# Mutating a minibinder against single-stranded DNA-binding protein

The starting design was an 81-residue minibinder that laid three helices against the strands and loops of a single-stranded DNA-binding protein from Pseudomonadota. All structures and binding outcomes described here were computed, not measured.

Target: MAGVNKVTILGNLGSDPDIRAMPNGDLTATVSVATSRQWKDQTTGETKELVEWHRIAFFRRLAEIVEQYLHKGSKIYVEGYLRTRKWTDDNGIDRWTTEIIGEELQMLDSKPKDGHAANKSSKKSTTQQPEVDDDIPF

Starting binder: NEYQFEEAARILPEAGFQESILKKSPYGEEALKIYKKLEYYLNLVLSGKATEEDYKKLLEYDNKHMVAYHRVMERKAREAQ

Modelled complex:
Amino acid sequence: MAGVNKVTILGNLGSDPDIRAMPNGDLTATVSVATSRQWKDQTTGETKELVEWHRIAFFRRLAEIVEQYLHKGSKIYVEGYLRTRKWTDDNGIDRWTTEIIGEELQMLDSKPKDGHAANKSSKKSTTQQPEVDDDIPF
Amino acid sequence: NEYQFEEAARILPEAGFQESILKKSPYGEEALKIYKKLEYYLNLVLSGKATEEDYKKLLEYDNKHMVAYHRVMERKAREAQ
């Protein structure tokens, strides 16, 4: 029987990515992503929030994108899958840690402009003086 | 072999993240000793030069590093209560 192993996360990075390289030069990256759920407490009228942290690993091309473009606060959409790793603690008790492996990544922030922003048509160059004025909103 | 390579590739980013946390903890010196050995065996496996015994050592040091990391995280959880 086939199954589905899919994770979808949309959230913000809590710290800069951790980047590592394999001996052949291929990159790996790990990010911590916060998601939140908010609701109003009907008894008190207070807004309540539950934040969950997700650690996601990326490899090769996706890791290069993470290294190049992502930083603390970046908003991303990720699709991936779960893998579980077994380890044994100090007391000889087996434990399992579940990891998220990223397979798809979309950047949802505008970027710092190193390039260009408001290029209505690539021929209008009215904005070339400012270093980059446009962090594309999405 | 391919299985061992894929396992090592998966271990690398997780161990790196864990070390970034551990190096700031009271266990930083102990963790670094473990991590240097872990990194050595990771490089052997990921470069295709590891023996079976080297791979077993990789798994051993990865487990020790995981223990150190979770010790720190459990301590942090207690202190937050």

On binder helix 1, Pro13 nestled against target Thr28, Ala57 and Phe59, while Glu14 paired with target Arg55. Helix 2 covered target Met22 and Pro23. Helix 3 ran along target Trp87 and formed salt bridges with target Arg85, Asp90 and Arg95.

Each mutant was made from, and compared with, the best binder so far, called the parent.

## Ile11Trp

Carrying Ile11Trp, the modelled complex appeared far less stable than the parent's. On helix 1, isoleucine had only grazed target Arg85. Tryptophan packed against it, but binder Tyr35 lost its hydrogen bond to target Arg20, suggesting that the bulky ring shifted the binder.

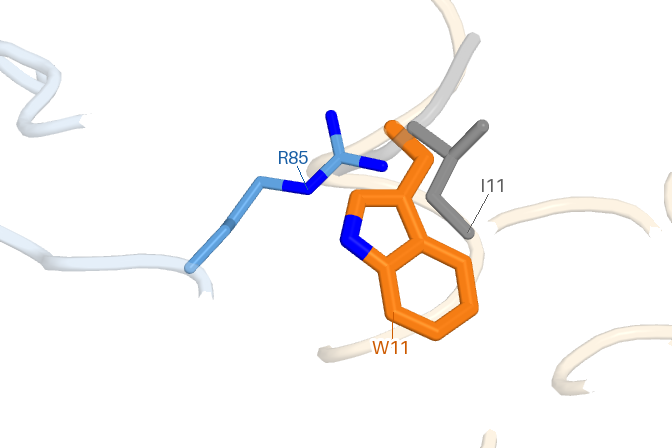
Ile11Trp beside target Arg85, with the old side chain gray, the new one orange and the target blue. The close-ups each come from a single predicted structure, whose polar contacts are dashed; only those that persist from model to model count as bonds in the text.

## Ile11Tyr + Gln18Tyr

This mutant's predicted affinity sank far below the parent's. Tyr11 barely reached target Arg85, while Tyr18 turned a marginal contact with target Arg55 into a hydrogen bond. Other contacts formed, but binder Leu12 and Gly16 both let go of target Arg20, possibly outweighing the gains.

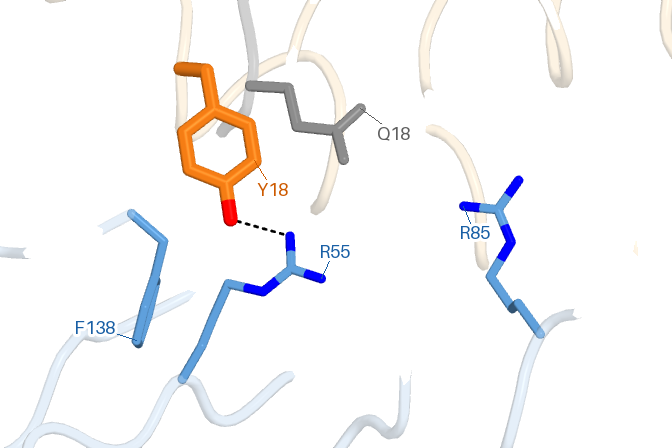
Gln18Tyr with target Arg55, Arg85 and Phe138.

## Pro13Leu + Val67Tyr

With these mutations, recognition of the target was predicted to deteriorate sharply. The mutant could not be placed reliably. Leucine may have fitted poorly at proline's site, or tyrosine may have crowded target Trp87 and Asp89, where valine had rested.

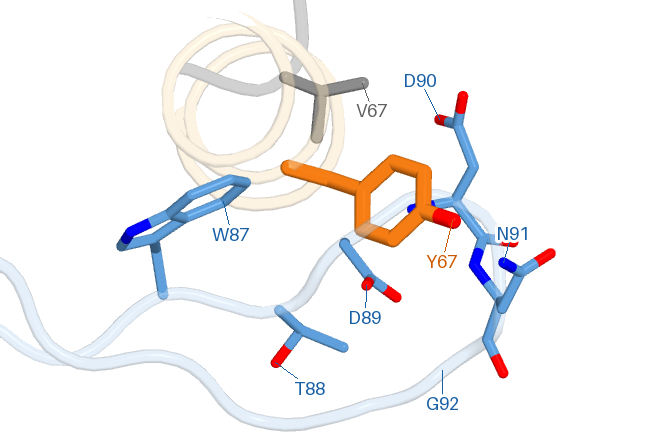
Val67Tyr overlaid on the parent's pose, near target Trp87, Asp89 and Asp90.

## Val67Ala

Given Val67Ala, binding was expected to improve. This helix 3 position kept its contact with target Trp87 and released target Asp89. Binder Phe5 and Ala9 replaced Leu12 against target Met22, binder Phe17 reached target Ser32, and binder Asn43 left target Pro23. Removing a branched side chain may have let the helices settle better. This mutant became the parent.

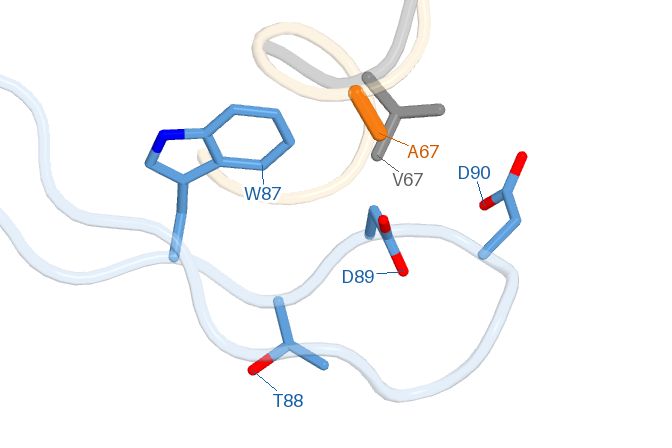
Val67Ala with target Trp87, Thr88, Asp89 and Asp90.

## Ala9Asn + Ala67Val

In simulations, this mutant was predicted to bind far less favorably than the parent. No dependable arrangement emerged. Valine merely restored the starting residue, so suspicion fell on Asn9, a larger, polar group where alanine had touched the target's hydrophobic Met22.

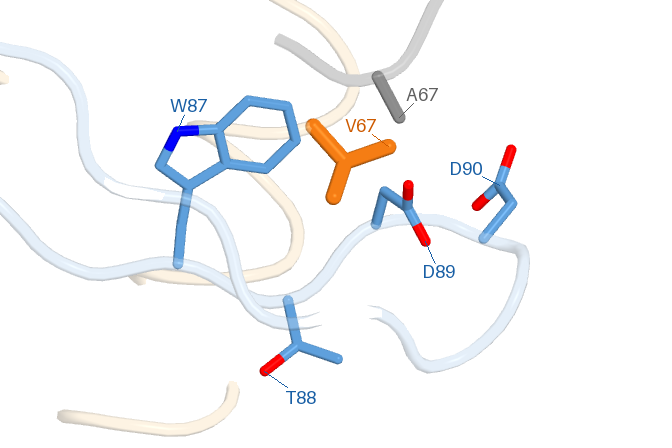
Ala67Val beside target Trp87 through Asp90.

## Pro13Ala + Ala67Gly

These mutations were expected to lower affinity greatly. The binder's position became uncertain. Alanine removed the ring that had met target Phe59, while glycine removed the methyl against target Trp87 and tends to loosen helices. Either could have been responsible.

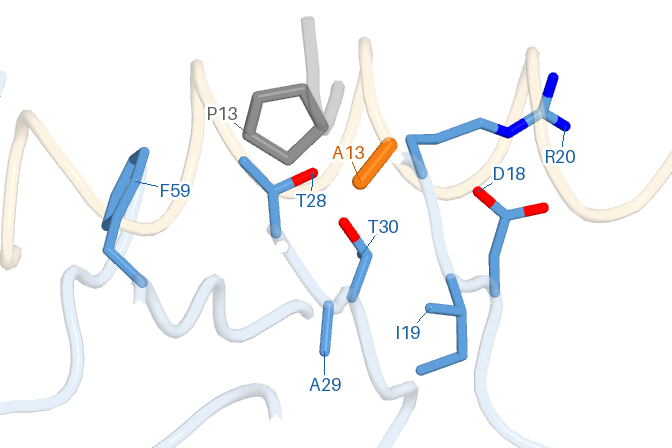
Pro13Ala overlaid on the parent's pose, near target Thr28, Thr30 and Phe59.

## Arg10Tyr + Ala67Ser

With Arg10Tyr + Ala67Ser, the computed complex appeared more stable than the parent's. On helix 1, Arg10 had held a positive charge beside target Arg83. Tyrosine removed that likely repulsion, lay against target Phe59, Arg83 and Ile101, and hydrogen-bonded to target Tyr81.

Ser67 traded target Trp87 for Asp89 and Asp90, hydrogen-bonding to the latter's backbone. Binder Glu14 gained a salt bridge to target Arg85, and binder Leu12 took back target Met22 from Phe5 and Ala9. Neither mutation could be credited alone, and both were carried forward in the new parent.

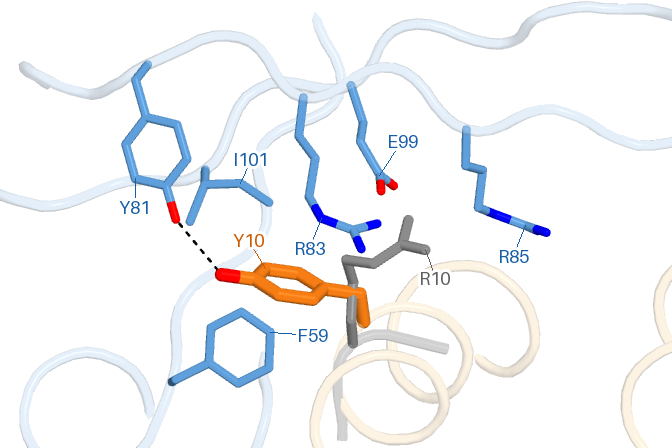
Arg10Tyr among target Phe59, Tyr81, Arg83 and Ile101.

## Leu12Arg + Ile21Pro

Predicted affinity fell far below the parent's, and no trustworthy pose was found. Leu12 had leaned on target Arg20 and Met22, so arginine probably brought like charges together. Ile21 had only brushed target Phe138, but proline there may have distorted helix 1.

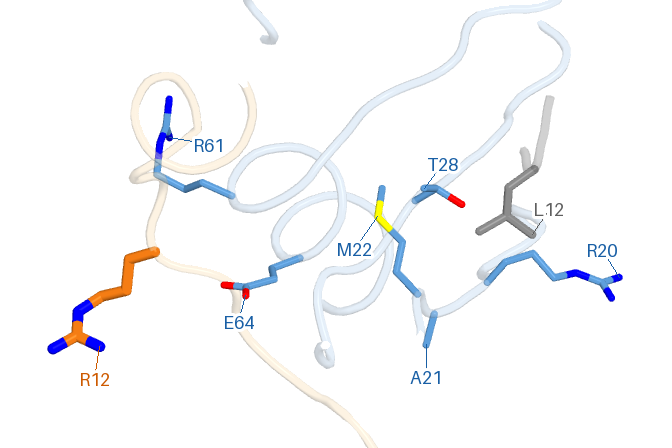
Leu12Arg overlaid on the parent's pose, near target Arg20 and Met22.

## Ile11Trp + Leu12Gln

Were this pair introduced, recognition was forecast to worsen severely. The binding geometry was unresolved. Tryptophan, already unfavorable alone in the starting design, replaced an isoleucine that now rested on target Arg85. Glutamine may also have weakened the nonpolar contact with target Met22.

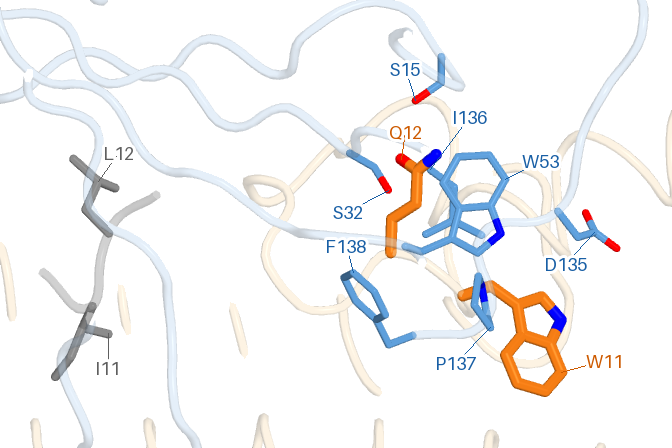
Ile11Trp + Leu12Gln overlaid on the parent's pose, with target Ser32, Trp53, Ile136 and Phe138.

## Phe17Pro + Tyr69Ile

Given these mutations, the model expected greatly diminished binding and settled on no convincing pose. Phe17 had touched target Thr30, Ser32, Arg55, Ile136 and Phe138, with a backbone hydrogen bond to target Asp18. Proline lacks both the aromatic surface and a backbone NH. Isoleucine, for its part, could not reproduce Tyr69's hydrogen bond to the backbone of target Phe138. Both losses plausibly mattered.

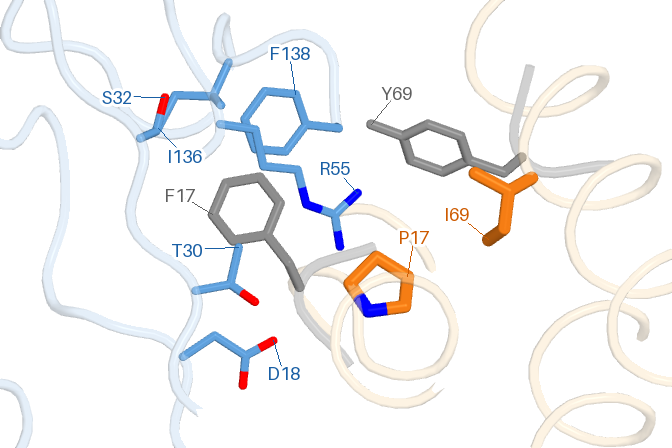
Phe17Pro + Tyr69Ile with target Asp18, Thr30, Arg55 and Phe138.

## Leu46Ile

In simulations, the Leu46Ile mutant was predicted to bind less favorably than the parent. On helix 2, both side chains met target Met22 and Pro23, so the contacts did not explain the decline.

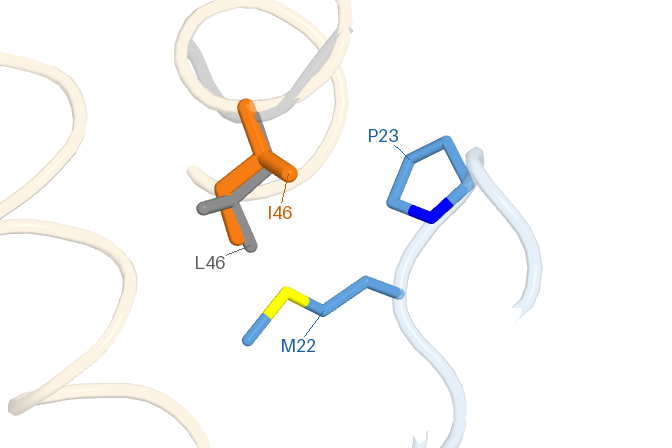
Leu46Ile beside target Met22 and Pro23.

## Leu12Ile

Leu12Ile was expected to lower affinity. Isoleucine kept target Arg20 and Met22 and added Thr28, but binder Phe17 lost target Ser32. Branching nearer the backbone may have nudged helix 1.

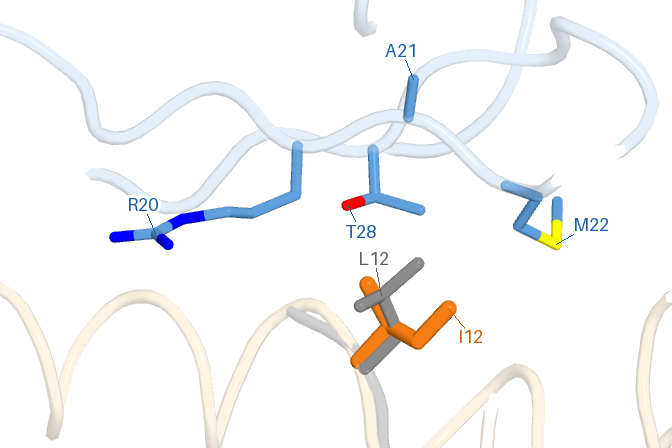
Leu12Ile with target Arg20, Met22 and Thr28.

## Arg71Lys

Carrying Arg71Lys, the modelled complex appeared about as stable as the parent's. Lysine preserved the salt bridge from helix 3 to target Asp90, suggesting that either positive side chain served. The parent retained arginine.

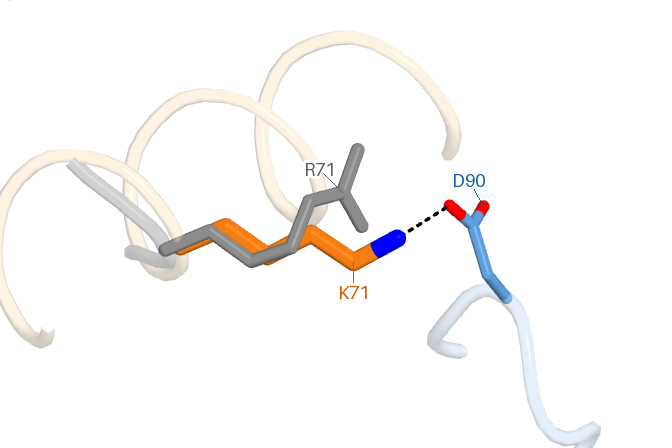
Arg71Lys beside target Asp90.

## Leu46Tyr + Lys76Arg

This mutant's computed affinity dropped far below the parent's. Tyr46 held target Met22, but both it and binder Ser47 lost target Pro23, perhaps because the ring was too large. On helix 3, Arg76 lost lysine's faint contact with target Ile136. The two effects were not separated.

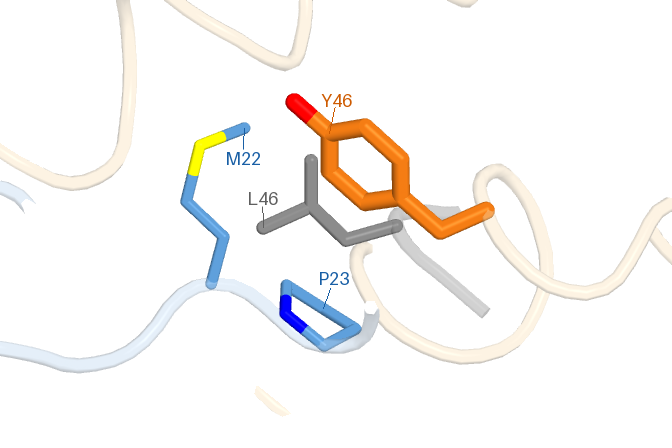
Leu46Tyr with target Met22 and Pro23.

## Met73Phe

With Met73Phe, recognition was predicted to deteriorate sharply, and the binder had no reliable placement. Flexible methionine on helix 3 had fitted against target Phe138, where a rigid ring may have lacked room.

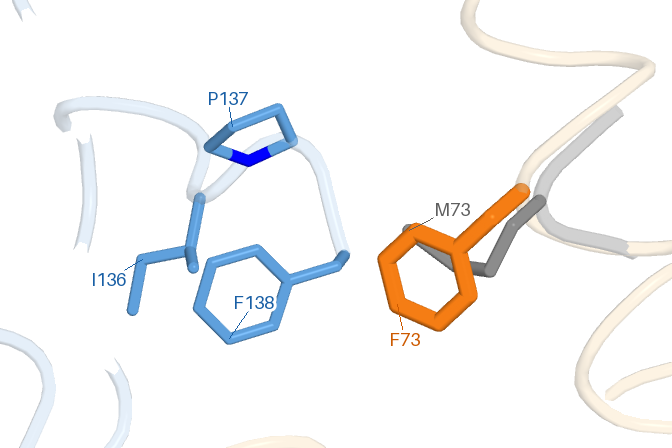
Met73Phe overlaid on the parent's pose, near target Ile136, Pro137 and Phe138.

## Leu46Ser

Leu46Ser was expected to reduce affinity greatly. Small, polar serine scarcely reached target Met22 and Pro23, probably exposing the hydrophobic patch that leucine had covered.

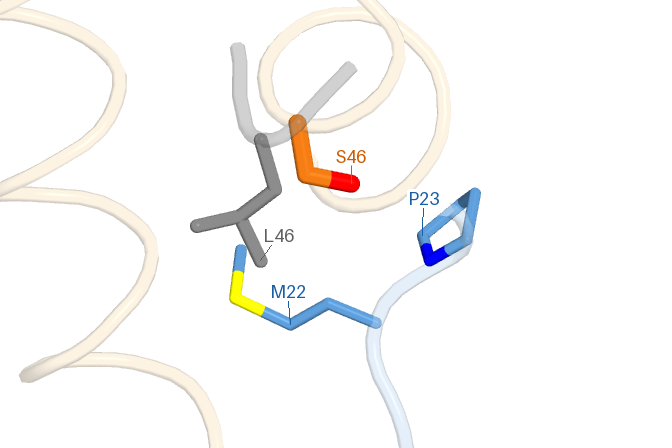
Leu46Ser beside target Met22 and Pro23.

## The final design and what the target wanted

The best design was the Arg10Tyr + Ala67Ser mutant, or Arg10Tyr + Val67Ser relative to the start. It was predicted to bind far better than the starting design, with a confidently modelled interface.

Final binder: NEYQFEEAAYILPEAGFQESILKKSPYGEEALKIYKKLEYYLNLVLSGKATEEDYKKLLEYDNKHMSAYHRVMERKAREAQ

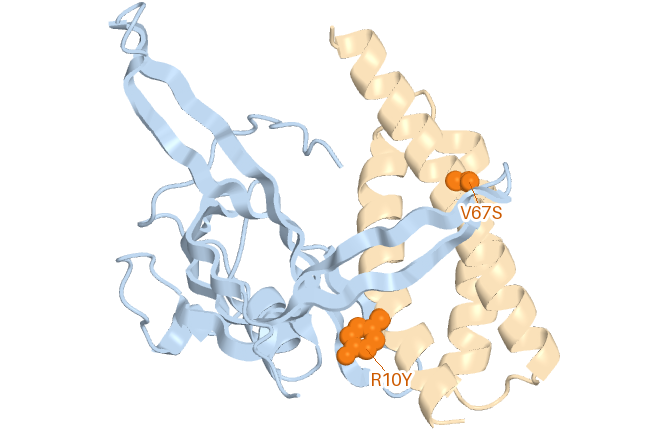
The final complex, with the target pale blue, the binder pale orange and binder Tyr10 and Ser67 as orange spheres.

On binder helix 1, the predictions favored keeping nonpolar Ile11, Leu12, Pro13 and Phe17 against the target's strands, with acidic Glu14 pairing with target Arg55 and Arg85. They favored a neutral aromatic at binder position 10 together with a small residue at 67, best realized as tyrosine and serine.

On helix 2, leucine at 46 suited target Met22 and Pro23 best among the residues tried. On helix 3, the favored design kept Met66 and His70 against target Trp87, Tyr69 and Met73 at target Phe138, and a positive charge at 71 for target Asp90.

The predictions argued against large rings at binder positions 11 and 73, isoleucine at 12 or 46, and serine at 46. Polar residues at 9 or 12, and new prolines or glycine in the helices, also looked risky, although that evidence came only from paired mutations.